User: What chemical problem does this site pose for an antibody? The target is an actinomycete protein containing a methylated-DNA-[protein]-cysteine S-methyltransferase DNA-binding domain.

Target: MADALPPLVEAVLDVVEAIPPGRVMSYGQIGELVGVGPRRVGNVMSTYGALMPWWRVVRADGRLATGHEQRALQHLQSERTALVSGGFRVDMALARHIPA

Starting antibody Fv: VH: EVQLVQSGAEVKKPGASVKVSCKASGYTRTDFLIYWVRQAPGQGLEWIGEIIPRLGNTNFNEKFKSRATLTVDTSTSTAYLELSSLRSEDTAVYYCARRTLEIYWGQGTLVTVSS VL: DIQMTQSPSSLSASVGDRVTITCKASQNIDQLLAWFQQKPGKAPKGLIRSANLLGSGVPSRFSGSGSGTDFTLTISSLQPEDFATYYCQQRATLRRTFGQGTKVEIK

A model of the two together, with the target as the first chain:
Amino acid sequence: MADALPPLVEAVLDVVEAIPPGRVMSYGQIGELVGVGPRRVGNVMSTYGALMPWWRVVRADGRLATGHEQRALQHLQSERTALVSGGFRVDMALARHIPA
Amino acid sequence: EVQLVQSGAEVKKPGASVKVSCKASGYTRTDFLIYWVRQAPGQGLEWIGEIIPRLGNTNFNEKFKSRATLTVDTSTSTAYLELSSLRSEDTAVYYCARRTLEIYWGQGTLVTVSS
Amino acid sequence: DIQMTQSPSSLSASVGDRVTITCKASQNIDQLLAWFQQKPGKAPKGLIRSANLLGSGVPSRFSGSGSGTDFTLTISSLQPEDFATYYCQQRATLRRTFGQGTKVEIK
């Protein structure tokens, strides 16, 4: 396994790596781009996400990566990502990234 | 094994354009992210930009944005960097690279810009 | 832009020495940092990804550490084939910024 990652994994990670600071994408958005459901994207992020700016991947309602909310929040705040006050939640209306 | 094979050295005059090719062997797809880096003689590495063919996205270092074009020809599994309005400061070795857990680099293409 | 500052810019060391090179990011980049080795006339070679994950086929004398803004590459026992220029690169932003490089020379 020294040559390359599975094609699905590489496709997901390429999308995630291209999310600009201050913007986020949901698991569902990424899934639509690479042709799988959000659960499969979540599995990829669980295994390989640490290699990427993983804090820019959120749930559809803006909730941060499960189990890593405080670390994700620190990154999102430093990148001035729009947040909903009172919780660990991104304001998806303002912060959602739409790739070209 | 994935390999990136680049086109041969080029000599150009100021004001001209150059198009460097980067052919992927061992790939069955060309929809993965490819990025370009250059290195002027005696200098460090300078990131130029990247392309994700599946998305049609490109991202550029602002320094190159007005003069650089990145494309991929999927039928030949070949990525291209075109740099226009060349100056002597553009003399460098140009590398393509494929991001994975293992970062694969092309062998480099020397572009010399001289009058 | 995130600036990456390497220290030192060059160093001389003997075979068998422990060598450390540091890289400092102007902003928190989590662990999204790679280290590369480049020998004269050759393309760069990946050594370490995600701050501390050793690349396939890279000798175990190479190690990396750090998170946030401060990162270190260590060569535990310098070998003749290790003199080269070493670069860090941050991958947290779309401008994949390199450090200026650290040239390691044999004393």
């Amino acid at each position: 396994m020294a040559d390359a990652l599975p094609p699905l994994v590489e496709a997901v990670l390429d999308v995630v790596e291209a999310i600009p600071p201050g913007r986020v994408m949901s698991y569902g958005q990424i899934g639509e781009l690479v042709g799988v459901g959000p659960r499969r994207v979540g599995n990829v992020m669980s295994t390989y996400g640490a290699l990427m700016p993983w804090w820019r991947v959120v749930r559809a309602d803006g909730r941060l990566a499960t189990g890593h909310e405080q670390r994700a929040l620190q990154h999102l705040q430093s990148e001035r990502t729009a947040l909903v006050s009172g919780g660990f939640r991104v304001d998806m209306a303002l912060a959602r990234h739409i790739p070209a | 094994e994935v390999q990136l094979v680049q086109s041969g050295a080029e000599v150009k005059k100021p004001g001209a354009s150059v198009k460097v090719s980067c052919k992927a062997s061992g790939y069955t797809r060309t929809d993965f992210l490819i990025y370009w880096v250059r290195q002027a003689p005696g200098q460090g590495l300078e990131w130029i930009g990247e392309i994700i063919p599946r998305l049609g996205n490109t991202n550029f270092n602002e320094k190159f944005k007005s003069r650089a074009t990145l494309t991929v020809d999927t039928s030949t599994s070949t990525a291209y960097l075109e740099l226009s309005s060349l100056r002597s400061e553009d003399t460098a070795v140009y590398y393509c690279a494929r991001r994975t857990l293992e970062i694969y680099w092309g062998q480099g293409t020397l572009v010399t810009v001289s009058s | 832009d995130i600036q990456m500052t390497q220290s030192p810019s060059s160093l001389s060391a003997s075979v068998g020495d422990r060598v450390t090179i540091t890289c400092k990011a102007s902003q928190n980049i989590d662990q999204l940092l790679a280290w590369f080795q480049q020998k004269p006339g050759k393309a760069p070679k990946g050594l370490i990804r995600s701050a501390n994950l050793l690349g396939s086929g890279v000798p175990s004398r190479f190690s990396g550490s750090g998170s946030g803004t401060d990162f270190t590459l260590t060569i535990s026992s310098l070998q003749p084939e290790d003199f080269a220029t070493y670069y860090c690169q941050q991958r947290a932003t779309l401008r994949r910024t390199f450090g200026q490089g650290t040239k390691v020379e044999i004393k």

Advisor: The surface mixes acidic helical side chains with leucines, prolines and tryptophans, so a binder has to cover greasy patches without leaving polar groups stranded. Every structure and change in binding here is computed rather than measured. Numbering runs sequentially along each chain; antibody residues are labelled heavy or light, and all others belong to the target.

User: What do heavy R98K in CDR-H3 and light R91N in CDR-L3 do together?

Advisor: The mutant is predicted to bind far worse than the starting design, our running best. Heavy Arg98 forms salt bridges with target Glu10 and Asp14, and light Arg91 with Glu17; the mutant has no reliable placement. Lysine offers fewer hydrogen-bond donors and asparagine has no charge, so either could be responsible.

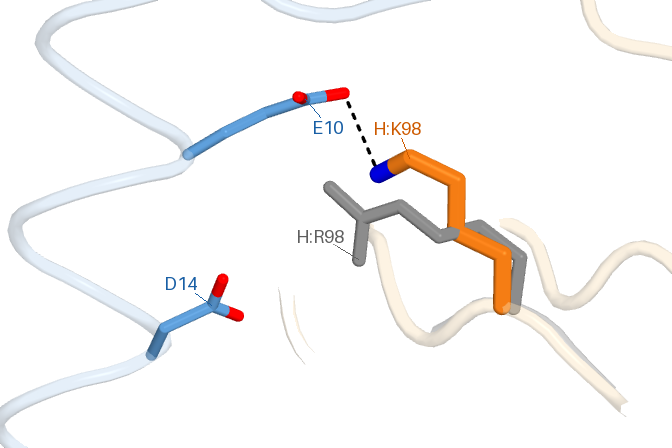
Heavy R98K beside target Glu10 and Asp14, with the old side chain gray, the new one orange and target residues blue. In every panel, a dashed line is a polar contact in that particular model; the text counts only contacts that most of the models share.

User: And heavy R29V, in CDR-H1?

Advisor: Predicted affinity decreases sharply. Heavy Arg29 rests against target Pro7, and with valine the docking becomes uncertain. That modest contact hardly explains so large a loss.

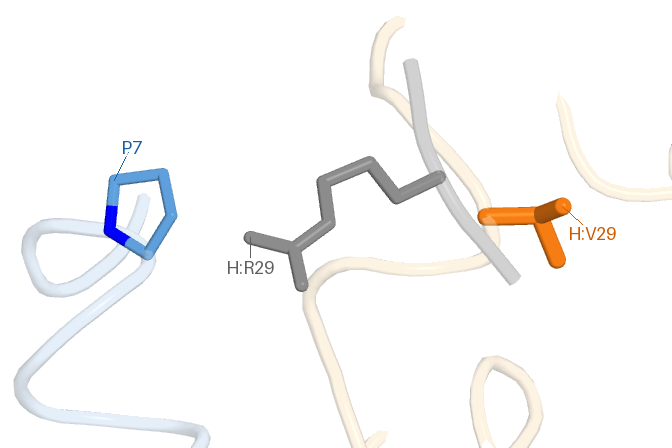
Heavy R29V with target Pro7.

User: What about heavy R54N, in CDR-H2?

Advisor: It is predicted to bind much worse. Heavy Arg54 hydrogen-bonds to the backbone of target Leu33 and lies against Val34. Asparagine is probably too short to do the same, and no convincing complex emerges.

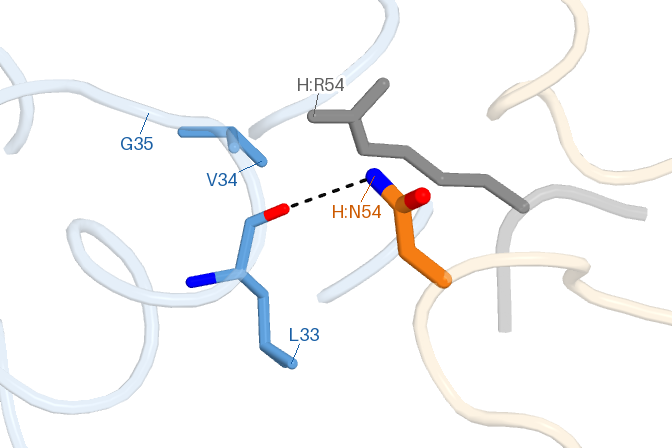
Heavy R54N near target Leu33, Val34 and Gly35.

User: How does light D30I, in CDR-L1, fare?

Advisor: Predicted affinity decreases greatly. Light Asp30 hydrogen-bonds to target Trp54 and His75, touches Trp55 and forms a salt bridge with Arg71. Isoleucine cannot supply those polar interactions, which likely explains why the pose becomes doubtful.

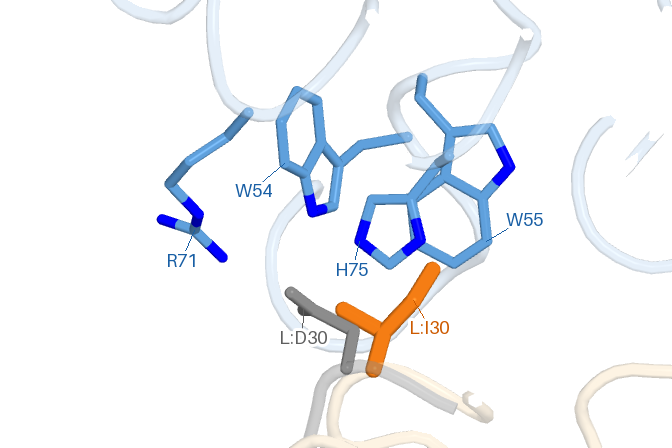
Light D30I with target Trp54, Trp55, Arg71 and His75.

User: What happens with heavy Y104V, in CDR-H3?

Advisor: Predicted affinity stays about the same, so the running best stands. Heavy Tyr104 only grazes target Ala4, and valine makes no lasting contact, suggesting a peripheral position. Elsewhere, heavy Tyr35 gains a hydrogen bond to Glu17, while heavy Arg99 stops packing against it.

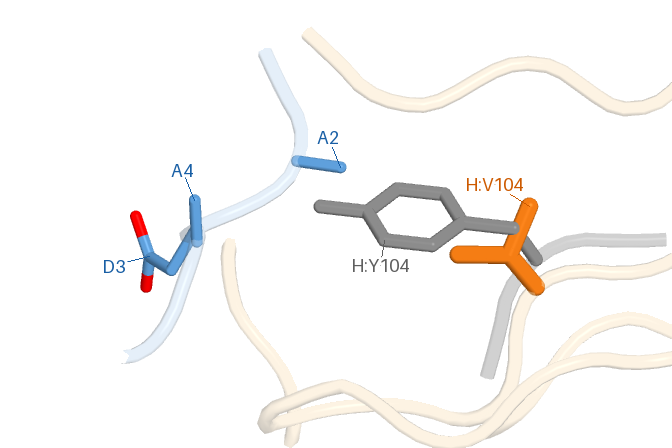
Heavy Y104V near target Ala2, Asp3 and Ala4.

User: And heavy L33V, in CDR-H1?

Advisor: This mutant is predicted to bind better and becomes the running best. Valine still sits against target Asp14 but loses the backbone hydrogen bond that leucine makes to it. Heavy Arg98 also loses its Asp14 salt bridge, and light Arg96 its packing against Glu17. A smaller side chain may fit more comfortably, but the contacts do not explain the gain.

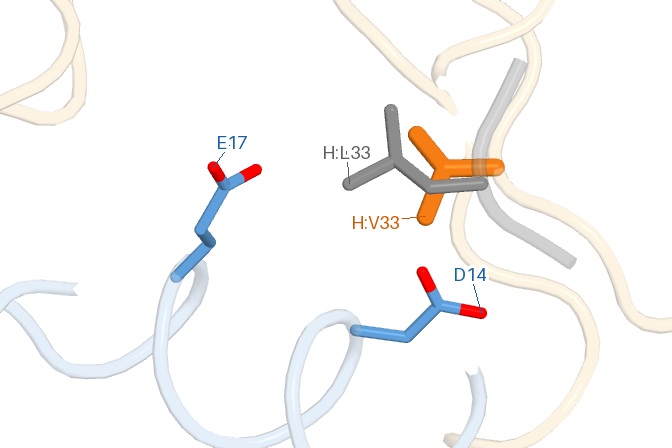
Heavy L33V beside target Asp14 and Glu17.

User: What about heavy R99F in CDR-H3 with light L53Y in CDR-L2?

Advisor: The pair is predicted to bind far worse, without a dependable pose. Heavy Arg99 forms salt bridges with target Asp14 and Glu17 and leans on Leu13, whereas light Leu53 merely brushes Met1 and Leu51. Losing the charge is the likelier cause, though the pair cannot establish that.

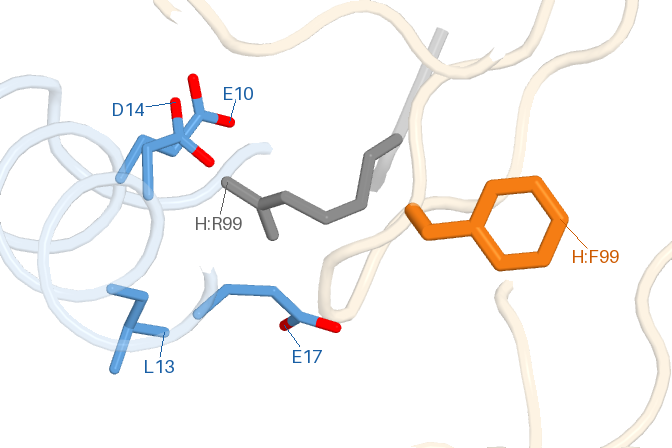
Heavy R99F with target Glu10, Leu13, Asp14 and Glu17.

User: And heavy R99N alone?

Advisor: Here predicted affinity decreases steeply, and the antibody has no clear placement. Asparagine is polar, but short and neutral. Together with the phenylalanine mutant, this suggests that target Asp14 and Glu17 need a long, positively charged partner.

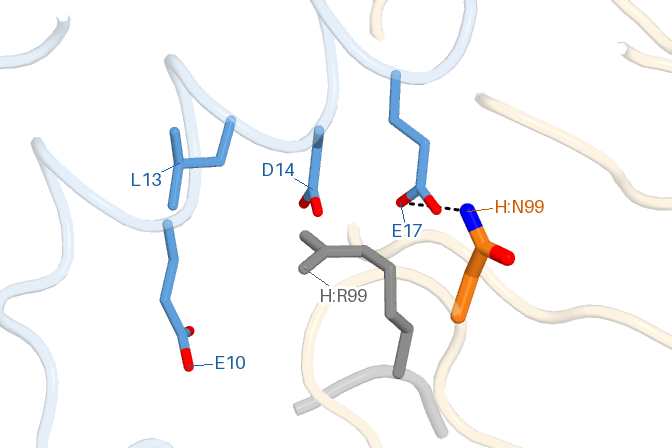
Heavy R99N with target Glu10, Leu13, Asp14 and Glu17.

User: What does light D30Y do?

Advisor: It is predicted to bind much worse, with the docking unresolved. Tyrosine can hydrogen-bond, but is bulky and, like isoleucine, cannot form a salt bridge with target Arg71. A compact carboxylate seems to suit the space by Trp54 and His75.

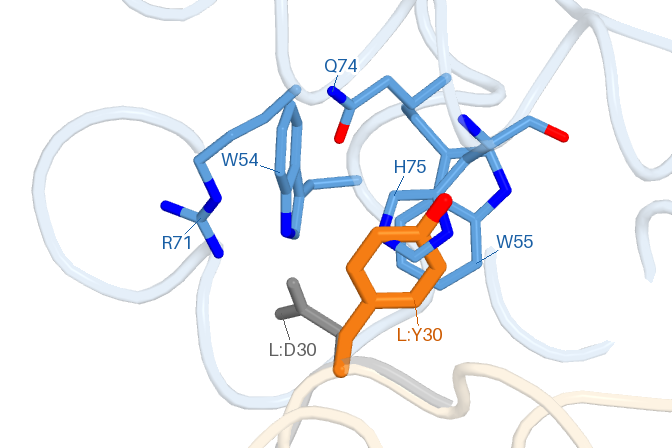
Light D30Y among target Trp54, Trp55, Arg71, Gln74 and His75.

User: How about light T93V, in CDR-L3?

Advisor: Predicted affinity decreases. Both side chains touch target Pro21, but light Leu94 loses contact with Pro20, and light Arg96 loses its hydrogen bond to the Glu17 backbone. Since valine essentially swaps a hydroxyl for a methyl, that hydroxyl may help position the loop.

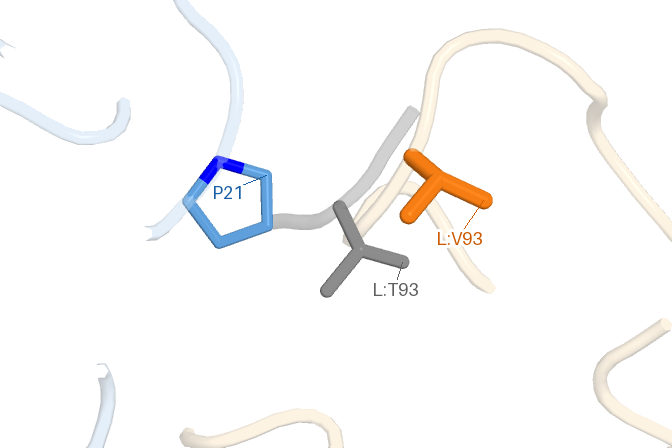
Light T93V beside target Pro21.

User: And heavy L55V in CDR-H2 with light L32I in CDR-L1?

Advisor: Together they are predicted to bind far worse, and no trustworthy pose remains. Heavy Leu55 nestles against target Val15, Leu33 and Pro99, and light Leu32 against Leu51, Met52, Pro53 and Trp55. Both replacements stay hydrophobic but branch closer to the backbone, so shape probably matters at one or both sites.

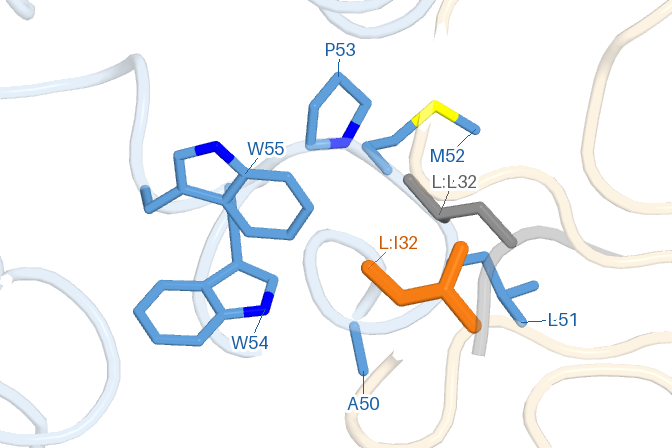
Light L32I with the target stretch from Ala50 to Trp55.

User: What comes of heavy N57Q, in CDR-H2?

Advisor: Predicted affinity increases, and the mutation joins heavy L33V in the running best. Heavy Asn57 by now only skims target Ala100, whereas glutamine hydrogen-bonds to the Ala18 backbone. The extra methylene plausibly brings the amide within reach.

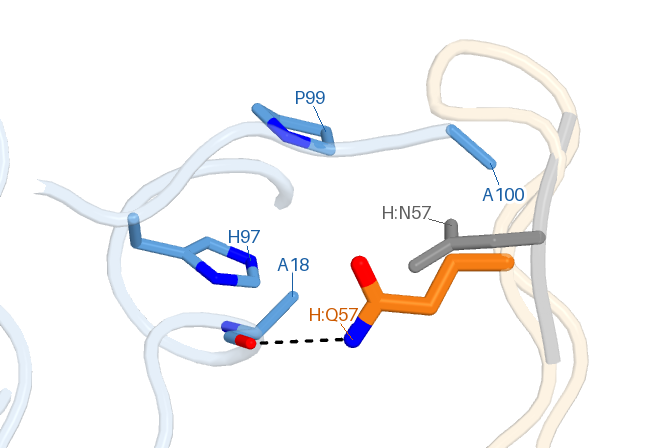
Heavy N57Q with target Ala18, His97, Pro99 and Ala100.

User: What about heavy L101R in CDR-H3 with light S50A in CDR-L2?

Advisor: The mutant is predicted to bind better, so both mutations enter the running best. Heavy Leu101 has no persistent contact at this stage, while arginine forms a salt bridge with target Asp3 and lies along Leu5. Light Ala50 gives up serine's hydrogen bond to the backbone of target Ala50, leaving faint contact there and with Leu51, and heavy Thr100 loses contact with Glu10. The new charge pair is an appealing explanation, but neither mutation is tested alone.

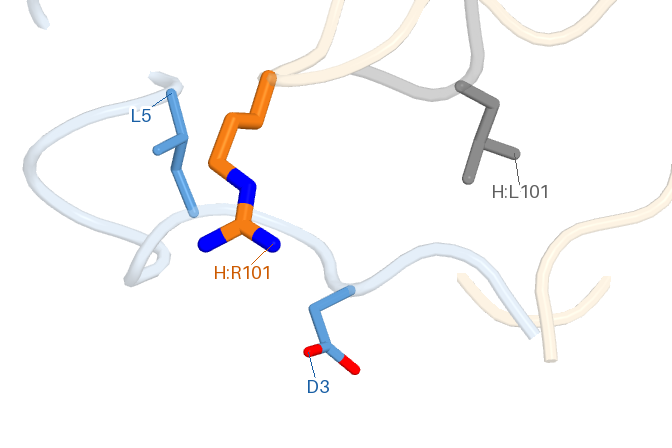
Heavy L101R with target Asp3 and Leu5.

User: And heavy D31H, in CDR-H1?

Advisor: Predicted affinity is essentially unchanged, and the mutation is not kept. Heavy Asp31 is only marginally in contact with target Asp14, and histidine finds no regular partner, so this position seems to contribute little.

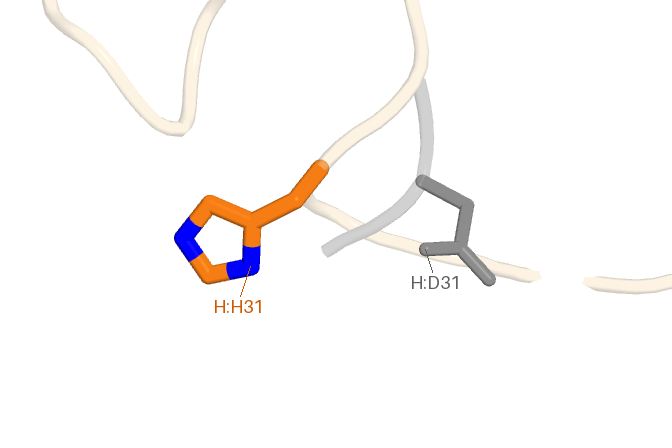
Heavy D31H, with no target residue close enough to be drawn.

User: How does heavy R99D combine with light D30I?

Advisor: The combination is predicted to bind far worse, with no credible docking. Heavy Asp99 would put negative charge where arginine pairs with target Asp14 and Glu17, and light Ile30 removes the polar links to Trp54, Arg71 and His75. Light D30I is already damaging alone, so the cost of the charge reversal cannot be separated out.

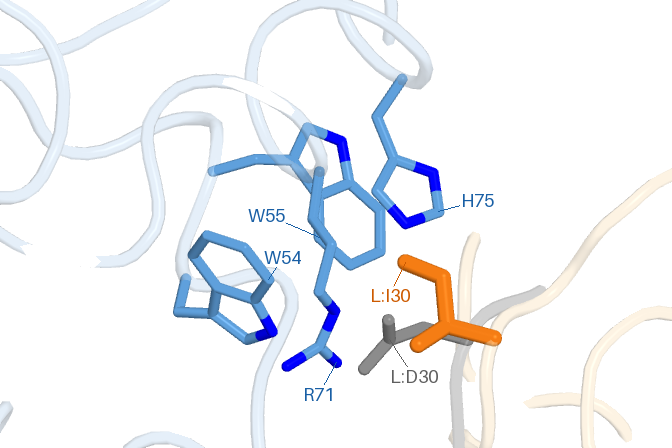
Light D30I with target Trp54, Trp55, Arg71 and His75.

User: What does light R91L do?

Advisor: It is predicted to bind worse. The salt bridge from light Arg91 to target Glu17 disappears, and leucine makes no consistent contact in its place. The charge appears useful even with heavy Arg99 serving the same glutamate.

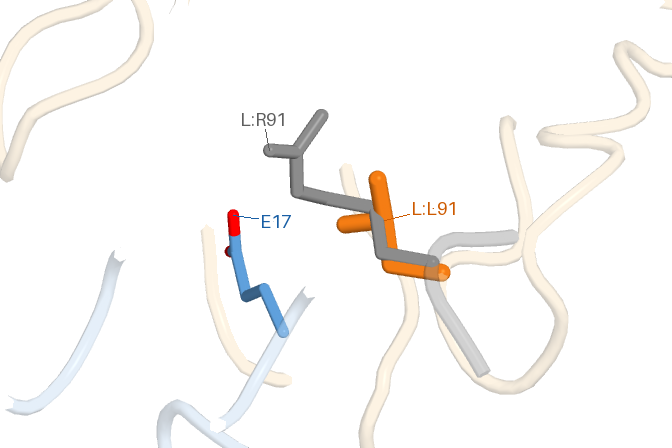
Light R91L near target Glu17.

User: And heavy R98Q with light R91A?

Advisor: Predicted affinity decreases markedly. Both new residues disengage, removing the salt bridges from heavy Arg98 to target Glu10 and from light Arg91 to Glu17. Heavy Arg54 also loses its hydrogen bond to the Leu33 backbone. Heavy Phe32 now touches Glu10 and light Arg96 pairs with Glu17, apparently without compensating. The loss exceeds that of light R91L, hinting that heavy Arg98 matters, though alanine and leucine need not behave alike.

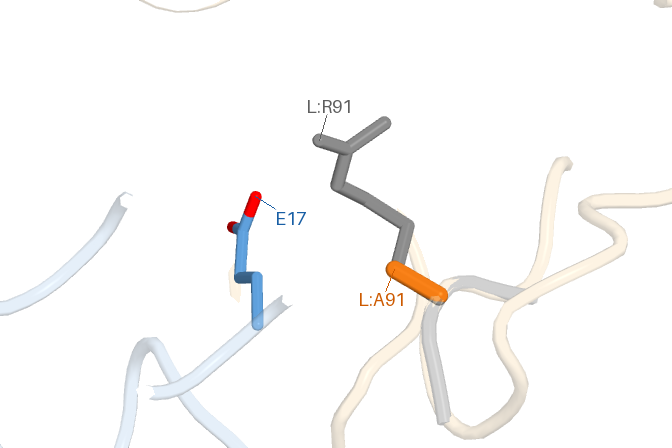
Light R91A near target Glu17.

User: Which design is best overall?

Advisor: The one carrying heavy L33V, N57Q and L101R with light S50A. It is predicted to bind far better than the start, with a confidently modelled interface.

Final design: VH: EVQLVQSGAEVKKPGASVKVSCKASGYTRTDFVIYWVRQAPGQGLEWIGEIIPRLGQTNFNEKFKSRATLTVDTSTSTAYLELSSLRSEDTAVYYCARRTREIYWGQGTLVTVSS VL: DIQMTQSPSSLSASVGDRVTITCKASQNIDQLLAWFQQKPGKAPKGLIRAANLLGSGVPSRFSGSGSGTDFTLTISSLQPEDFATYYCQQRATLRRTFGQGTKVEIK

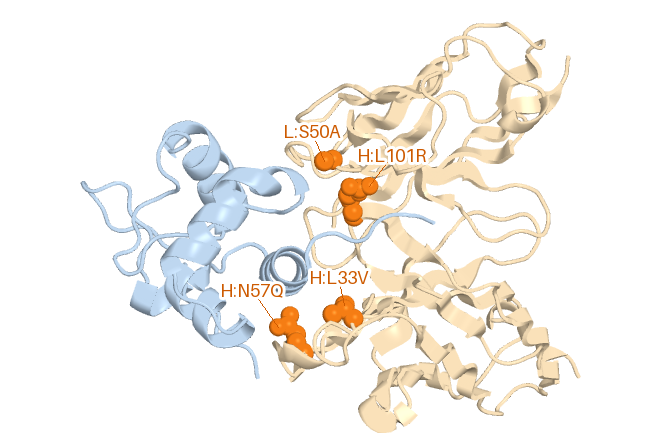
The final complex, with the target pale blue, the antibody pale orange and side chains that differ from the start as orange spheres.

User: So what does this target want from a binder?

Advisor: The predictions favor long, positive side chains facing its acidic residues: heavy Arg99 at Asp14 and Glu17, and light Arg91 at Glu17. Heavy Arg98 at Glu10 and heavy Arg101 at Asp3 fit that pattern, though neither is tested alone. The patch around Trp54, Arg71 and His75 instead favors a small acid, light Asp30.

Backbone hydrogen bonds seem to need reach, supplied by heavy Arg54 at target Leu33 and heavy Gln57 at Ala18. Leucines at heavy 55 and light 32 cover the hydrophobic patches. Valine is preferred to leucine at heavy 33, and threonine to valine at light 93.

The predictions argue against neutralizing the central charges, shortening heavy Arg29 or Arg54, or swapping both leucines for beta-branched residues. Heavy 31 and 104 look more tolerant, each on the evidence of a single substitution.